Researcher: The target is a TriTu family immunity protein from Clostridium beijerinckii: MHNIFRNWIKEKRNELLKLGVIVEICDFSNEKYKESPDPAQRIYLDTDFYTASICVWESGQMDVQIINISTGEQILYDYKDNLGKDIDFNIILKPYIDKIVEYPKEYKKKF

The starting binder is a nanobody: DVQLQASGGGSVQAGGSLRLSCVASQNIDSLAAIGWYRQVPGSQRERVALIYGDTLLYAGSVEGRFTISRDNAKNSIYLQMNNLKPEDSAVYYCRARKGGLYWGQGTQVTVSS

A model of the two together, with the target as the first chain:
Amino acid sequence: MHNIFRNWIKEKRNELLKLGVIVEICDFSNEKYKESPDPAQRIYLDTDFYTASICVWESGQMDVQIINISTGEQILYDYKDNLGKDIDFNIILKPYIDKIVEYPKEYKKKF
Amino acid sequence: DVQLQASGGGSVQAGGSLRLSCVASQNIDSLAAIGWYRQVPGSQRERVALIYGDTLLYAGSVEGRFTISRDNAKNSIYLQMNNLKPEDSAVYYCRARKGGLYWGQGTQVTVSS
């Protein structure tokens, strides 16, 4: 599961960059997940106003956290204990990507 | 953990130039991204320029006027700001991404009409 997620994000990097989304794919070679029987892949997605942390485990668990960069406020936290079969990360992750590319309500593009 | 030290702010007339510097406690290549944000009081902090791997990113409002660059031997990045406008007046922050987000202290840029 987590390797499929890592390959998916590598393929999506350029598309996400066109939306202003910067990606960090975490290297867990020296992290706690290296020793786990349920290995994981974590990524960070940064936009002008938000950062998202998305972690997918081999078991099919996923968590998502979205934070406003300026305030540190957690905008969203979602957890799924089983992503199921026939995984399409384009569908699963679309609501979160859509959220982080929005402007915050308190930021008026009209100045 | 990444520590960042920003400098080079100041006051300048419109049309002038300034160069900001930021020294990181780690090699720039060890960071997923590093760059500059700015904040006007009462507004949200906004991205100005970013080094992201081999890609340089600029806000549309500064493209063609600002140049981000790096000196890996000095663990440093720079923001060359040319043709400055009063709307560029802000506190400028250096930011790095490496697992977490790390911010330097702000440096004030003031552009007079």

With each chain numbered sequentially, not by an antibody scheme, what does the site look like?

Modeller: All structures and binding outcomes here are computed predictions, not assay results. The target offers hydrophobic surface at L17 and I22, covered by the binder's CDR2 residues L50, Y52 and L57. Its acidic D46 pairs with R95 and R97 of CDR3, and its D48 with framework R47. Binder L101 and W103 rest against target I69. Each design is made from, and compared with, the best so far, the baseline.

Researcher: How would you describe the impact of Y52L with R95G on binding?

Modeller: Strongly negative, the predictions say. In the baseline, binder Y52 lies against target L17 and I22 and hydrogen-bonds to R13 and the V23 backbone, while binder R95 salt-bridges target D46. Leucine lacks the hydroxyl and glycine the charge, but no reliable complex emerges, and neither substitution can be singled out.

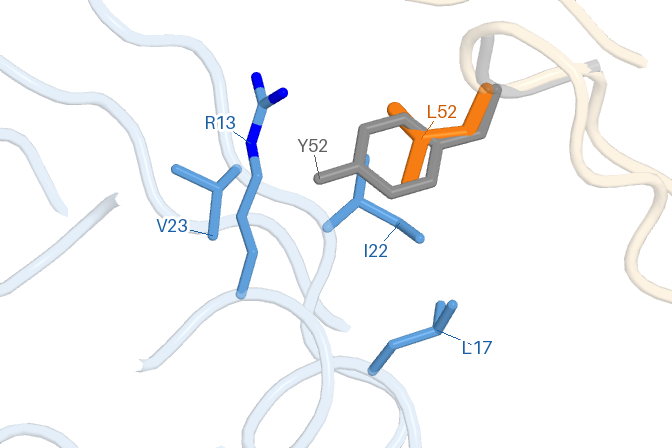
Y52L laid onto the earlier pose, with the old side chain gray, the new one orange and target R13, L17, I22 and V23 blue. The close-ups each come from a single predicted structure, whose polar contacts are dashed; some don't hold up in repeat predictions, and the text doesn't count them.

Researcher: Can you tell me whether Y52I with L101G damages the interface?

Modeller: Yes, predicted binding suffers badly. Isoleucine cannot supply the tyrosine's side-chain hydrogen bonds, and glycine removes the CDR3 side chain that meets target T51 and I69. The binder's placement is too uncertain to show new contacts.

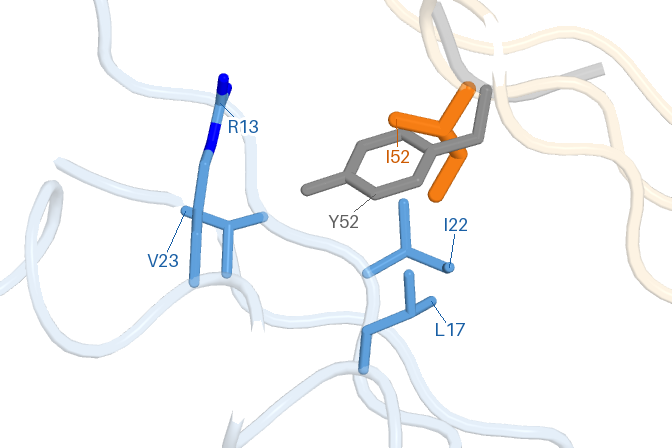
Y52I laid onto the earlier pose, beside target R13, L17, I22 and V23.

Researcher: Any binding benefit from T55D?

Modeller: Yes, a predicted benefit, and this becomes the baseline. Threonine and aspartate both just graze target L17 from CDR2. Elsewhere, binder Y52 gains packing against target R13, and binder Q44 loses its hydrogen bond to target N68. A negative charge may suit the surroundings of R13, though these contacts don't establish that.

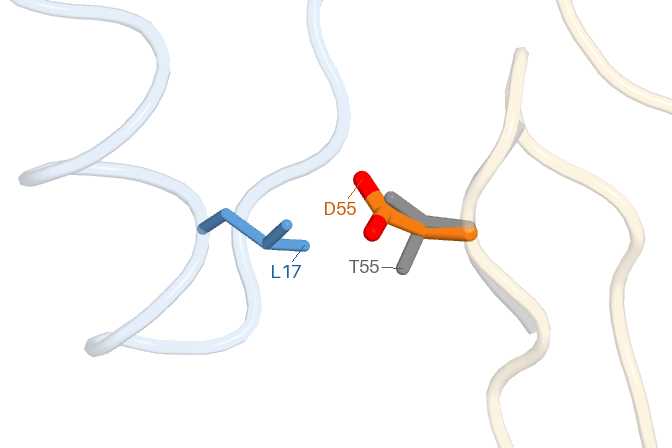
T55D beside target L17.

Researcher: What impact does L101I have?

Modeller: A negligible one is predicted, so leucine stays. Isoleucine keeps the contact with target I69 and gives up T51, suggesting that packing on T51 from here matters little.

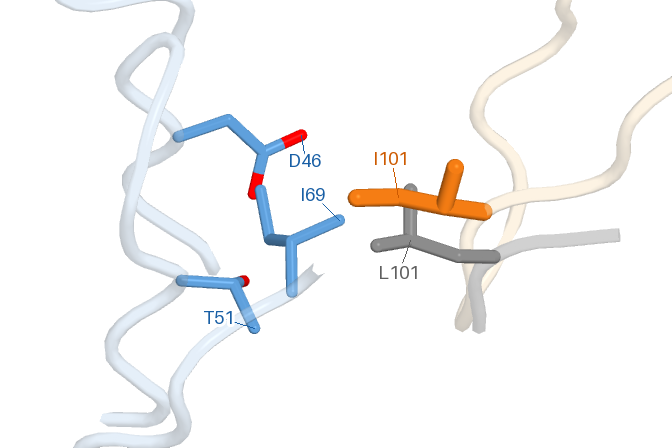
L101I with target D46, T51 and I69.

Researcher: Does Y52D damage the interface?

Modeller: Yes, binding is expected to suffer severely, and no dependable pose remains. This substitution comes alone, so it shows the tyrosine's importance directly. Aspartate is probably too short to reach the same hydrogen-bond partners and too polar to cover target L17 and I22.

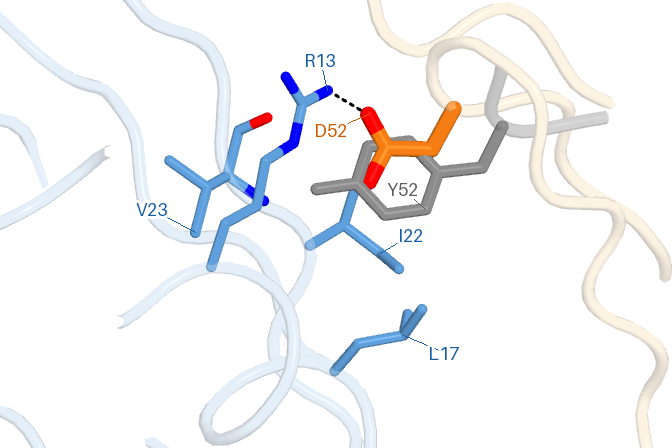
Y52D with target R13, L17, I22 and V23.

Researcher: Any benefit from Y52W with R95K?

Modeller: None. The pair is a large predicted liability, with no clear binding geometry. Tryptophan stays aromatic but is bulkier and lacks the hydroxyl, while lysine stays positive but offers target D46 fewer hydrogen-bond donors. Keeping the chemical class is apparently insufficient at one or both positions.

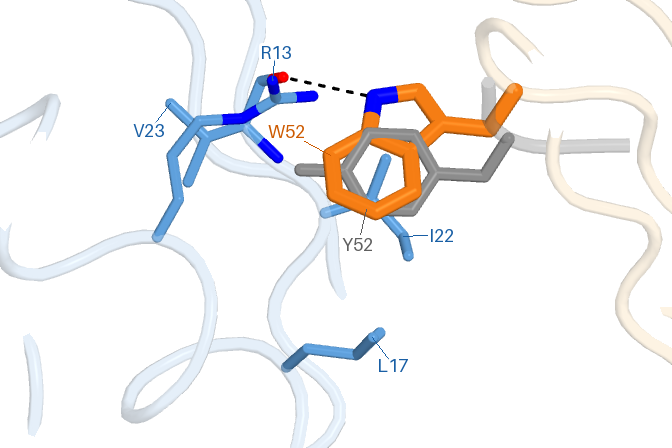
Y52W with target R13, L17, I22 and V23.

Researcher: How would you describe the impact of R97N with L101I?

Modeller: Negative, by prediction. Binder R97 lies along target E24 and Y44, salt-bridges E24 and D46, and hydrogen-bonds to T51. The short, neutral asparagine manages only a hydrogen bond to D46, while binder I101 contacts target D46 and I69. Since L101I alone is neutral, losing the arginine is the likelier cause.

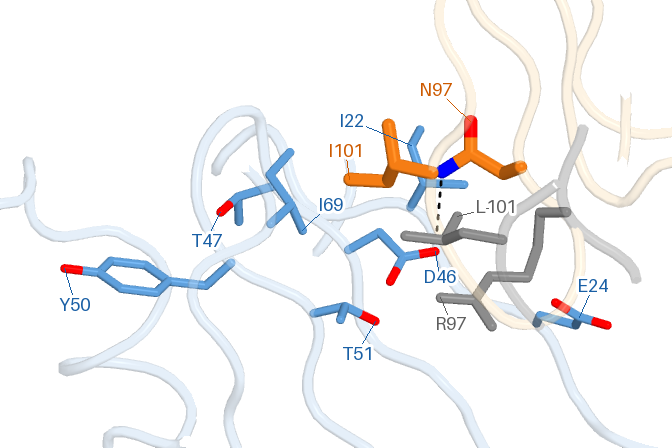
R97N and L101I with target residues including E24, D46, T51 and I69.

Researcher: Can you tell me whether A33S harms the interface?

Modeller: Yes, modelled binding suffers. Either side chain only brushes target I22 from CDR1, and binder Q44 actually gains contacts with target N68, S70 and Y107. The contacts don't explain the decline, though a hydroxyl may be unwelcome beside hydrophobic I22.

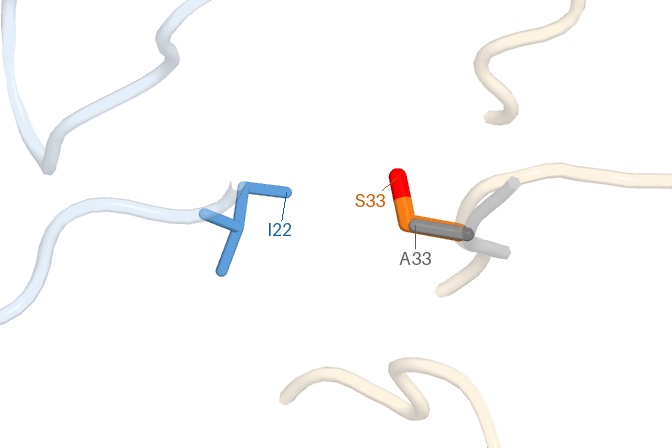
A33S beside target I22.

Researcher: Any binding benefit from L57Y?

Modeller: None. It's a major predicted liability, leaving the binder without a trustworthy placement. Leucine fits against target L17 and I22, and the larger, rigid ring may not fit that space.

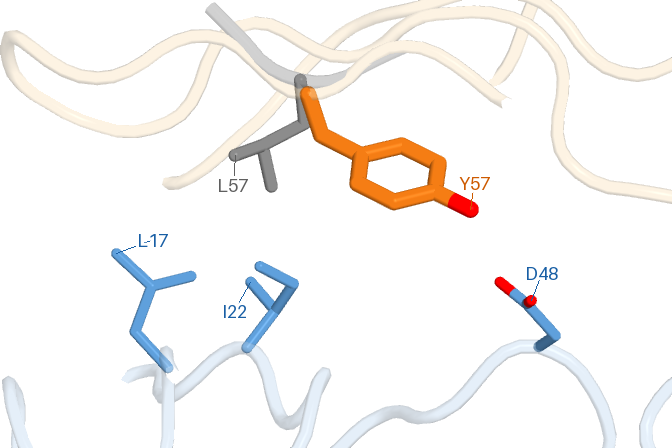
L57Y laid onto the earlier pose, beside target L17, I22 and D48.

Researcher: How does L101A affect binding?

Modeller: Positively, the predictions say, so it joins T55D in the baseline. Alanine gives up leucine's contacts with target T51 and I69. Binder R97 trades packing on target E24 and its T51 hydrogen bond for packing on D46, while framework Q44 and R45 gain contacts with target N68 and S70, respectively. The smaller residue may let its neighbours settle better.

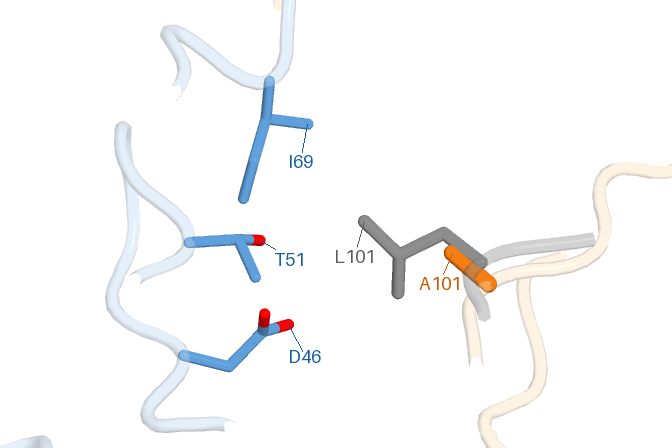
L101A with target D46, T51 and I69.

Researcher: Does G53A with R95Y damage the interface?

Modeller: Yes, predicted binding suffers greatly. CDR2 position 53 only skims target R13 either way. Tyrosine replaces the salt bridge to target D46 with a hydrogen bond, and binder R47 gains bonds to the target backbone. The ring's bulk or the loss of glycine's flexibility could be responsible.

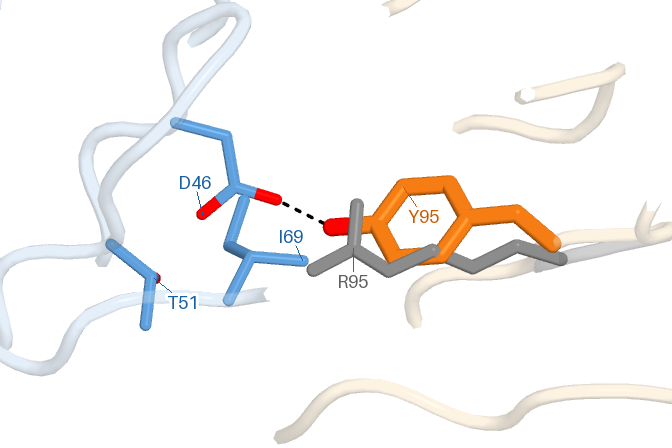
R95Y with target D46, T51 and I69.

Researcher: Any benefit from Y52K?

Modeller: None. It's a severe liability in the predictions, with no settled pose. Lysine removes the ring that lies against target R13, L17 and I22, and its positive charge may also repel R13.

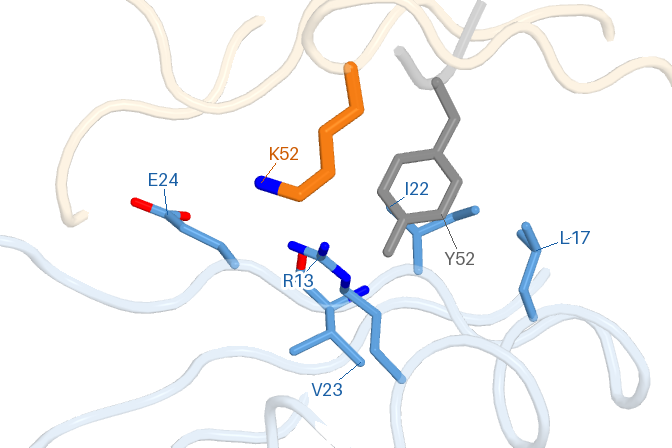
Y52K with target R13, L17, I22, V23 and E24.

Researcher: How would you describe the impact of A32V with R95I?

Modeller: Negligible, as modelled, so the baseline stands. In CDR1, valine meets target E24 as alanine does. Isoleucine loses the salt bridge to target D46, and binder D55 loses one it makes with target R13 in this baseline. However, framework Y37 now reaches target I69 and the T47 backbone, and binder R47 bonds to the target's D46 backbone, which may compensate.

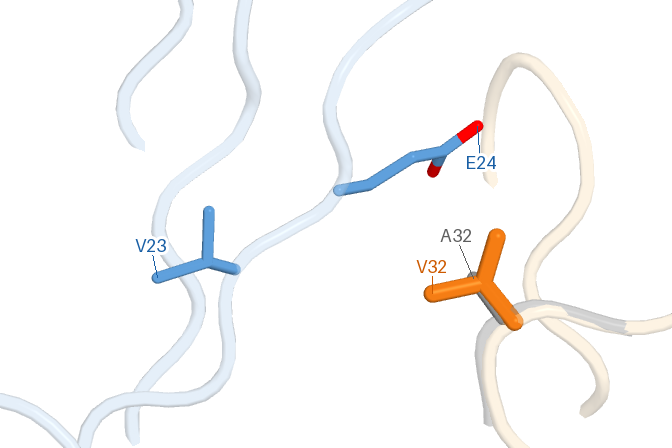
A32V with target V23 and E24.

Researcher: Can you tell me whether A32V with A101I damages the interface?

Modeller: Yes, binding is expected to suffer. Valine still meets target E24. Isoleucine restores contact with target T51 and I69, and the shifts in binder R45 and R97 that accompany L101A are reversed. Bulk at 101 may be unhelpful in this setting, though valine's share isn't isolated.

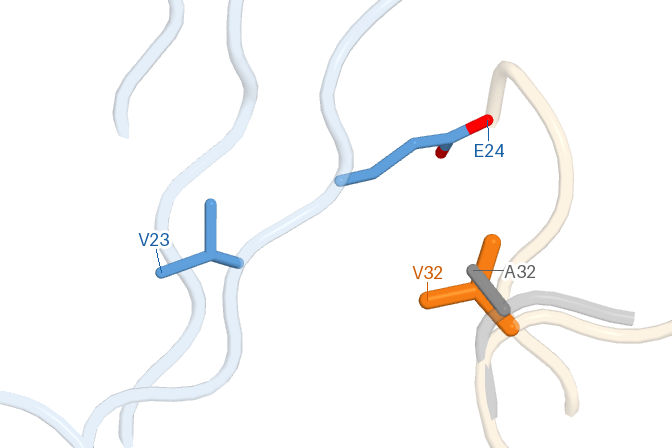
A32V beside target V23 and E24.

Researcher: Any binding benefit from L57I with R95N?

Modeller: None. It's a predicted liability. Binder I57 keeps the contact with target L17, but N95 has no lasting partner in place of target D46, and binder R97 stops packing against target Y44. The salt bridge goes without any compensating contact, which may explain the drop.

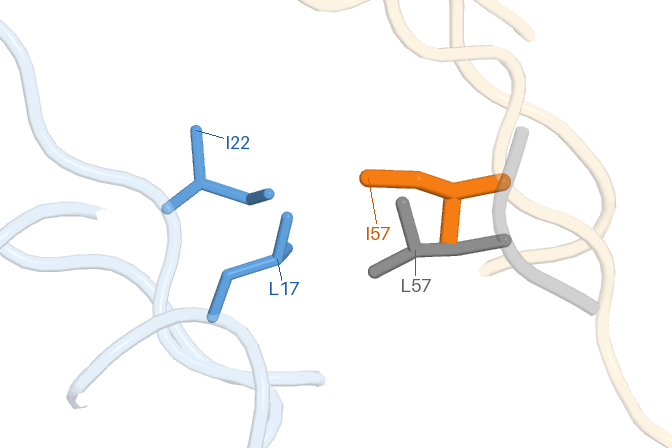
L57I with target L17 and I22.

Researcher: What is the impact of G53T with K98L?

Modeller: Negative, according to the predictions. Binder position 53 loses its faint contact with target R13, and CDR3 position 98 stays at the fringe of target E24. R13 also loses its salt bridge with binder D55 and a backbone hydrogen bond with Y52, hinting that threonine disturbs CDR2.

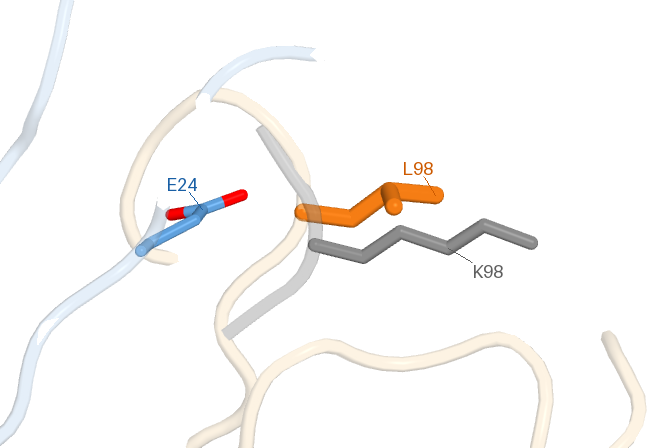
K98L beside target E24.

Researcher: Does Y52E harm the interface?

Modeller: Yes, computed binding suffers heavily, and the complex is poorly defined. Glutamate could in principle pair with target R13, but charge apparently cannot replace a ring that covers L17 and I22 while bonding to R13 and V23.

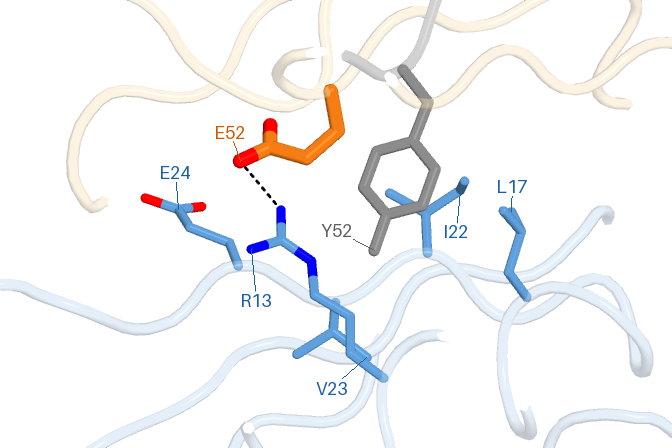
Y52E with target R13, L17, I22, V23 and E24.

Researcher: Any benefit from R97H with G100K?

Modeller: None. It's a large predicted liability, with no reliable pose. Histidine is shorter and mostly neutral, so it is unlikely to bridge target E24 and D46 as arginine does. Lysine replaces a glycine at the edge of target E24 and Y44 and might distort CDR3. Either could contribute.

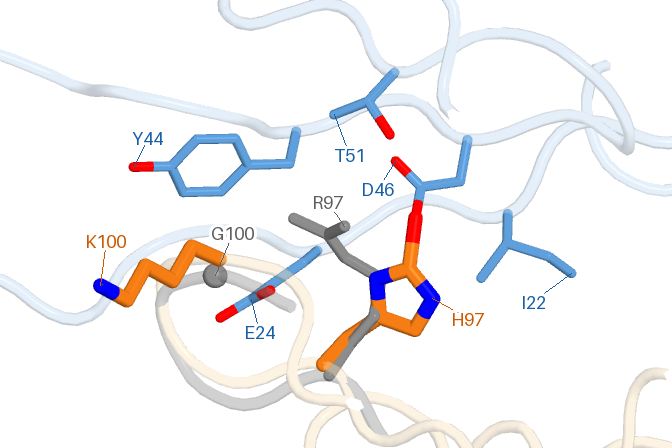
R97H and G100K with target I22, E24, Y44, D46 and T51.

Researcher: How would you describe the impact of R95I with A101I?

Modeller: Positive, by prediction, and both enter the baseline. The salt bridge from 95 to target D46 goes. Both isoleucines lightly touch target I69, and I101 also brushes D46, where alanine has no steady contact. Framework Y37 gains hydrogen bonds to the target's T47 and D48 backbones and packs against D48. Because Y37 engages in both designs carrying R95I, that substitution plausibly gives it room.

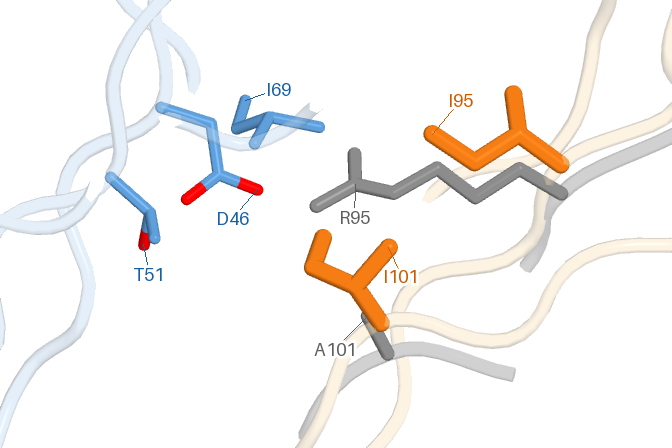
R95I and A101I with target D46, T51 and I69.

Researcher: Which design is best overall?

Modeller: The one carrying T55D, R95I and L101I relative to the start: DVQLQASGGGSVQAGGSLRLSCVASQNIDSLAAIGWYRQVPGSQRERVALIYGDDLLYAGSVEGRFTISRDNAKNSIYLQMNNLKPEDSAVYYCIARKGGIYWGQGTQVTVSS

It is predicted to bind far better than the starting nanobody, with a confidently modelled interface. It differs from the neutral L101I design only by R95I, which points to that substitution's value when 101 is isoleucine.

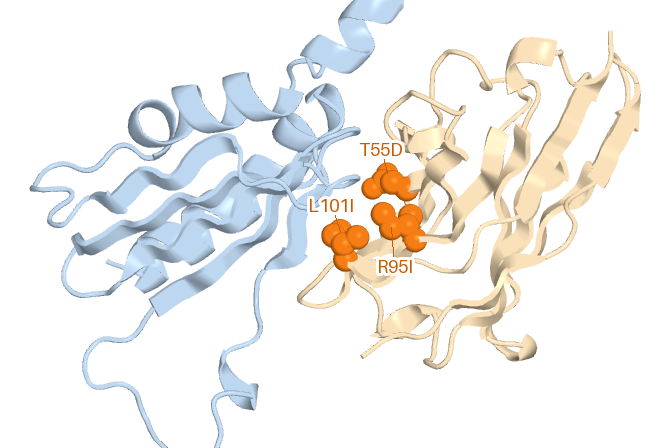
The final complex, with the target pale blue, the binder pale orange and side chains that differ from the start as orange spheres.

Researcher: So what does this target want from a binder?

Modeller: The predictions favor tyrosine at binder position 52, combining a ring over target L17 and I22 with hydrogen bonds to R13 and V23. Every design replacing it fares far worse. Nearby, they favor leucine at 57 against target L17 and aspartate at 55, which ends up paired with target R13. At 97, they favor arginine, long and positive enough to bridge target E24 and D46.

Binder positions 95 and 101 are best chosen together. With arginine at 95, alanine is preferred at 101, but two isoleucines do better, with framework Y37 and R47 holding the target's D46 to D48 stretch. The predictions discourage serine at 33 and tyrosine at 57 and, less certainly because those substitutions come in pairs, tyrosine at 95 or replacing the glycines at 53 and 100.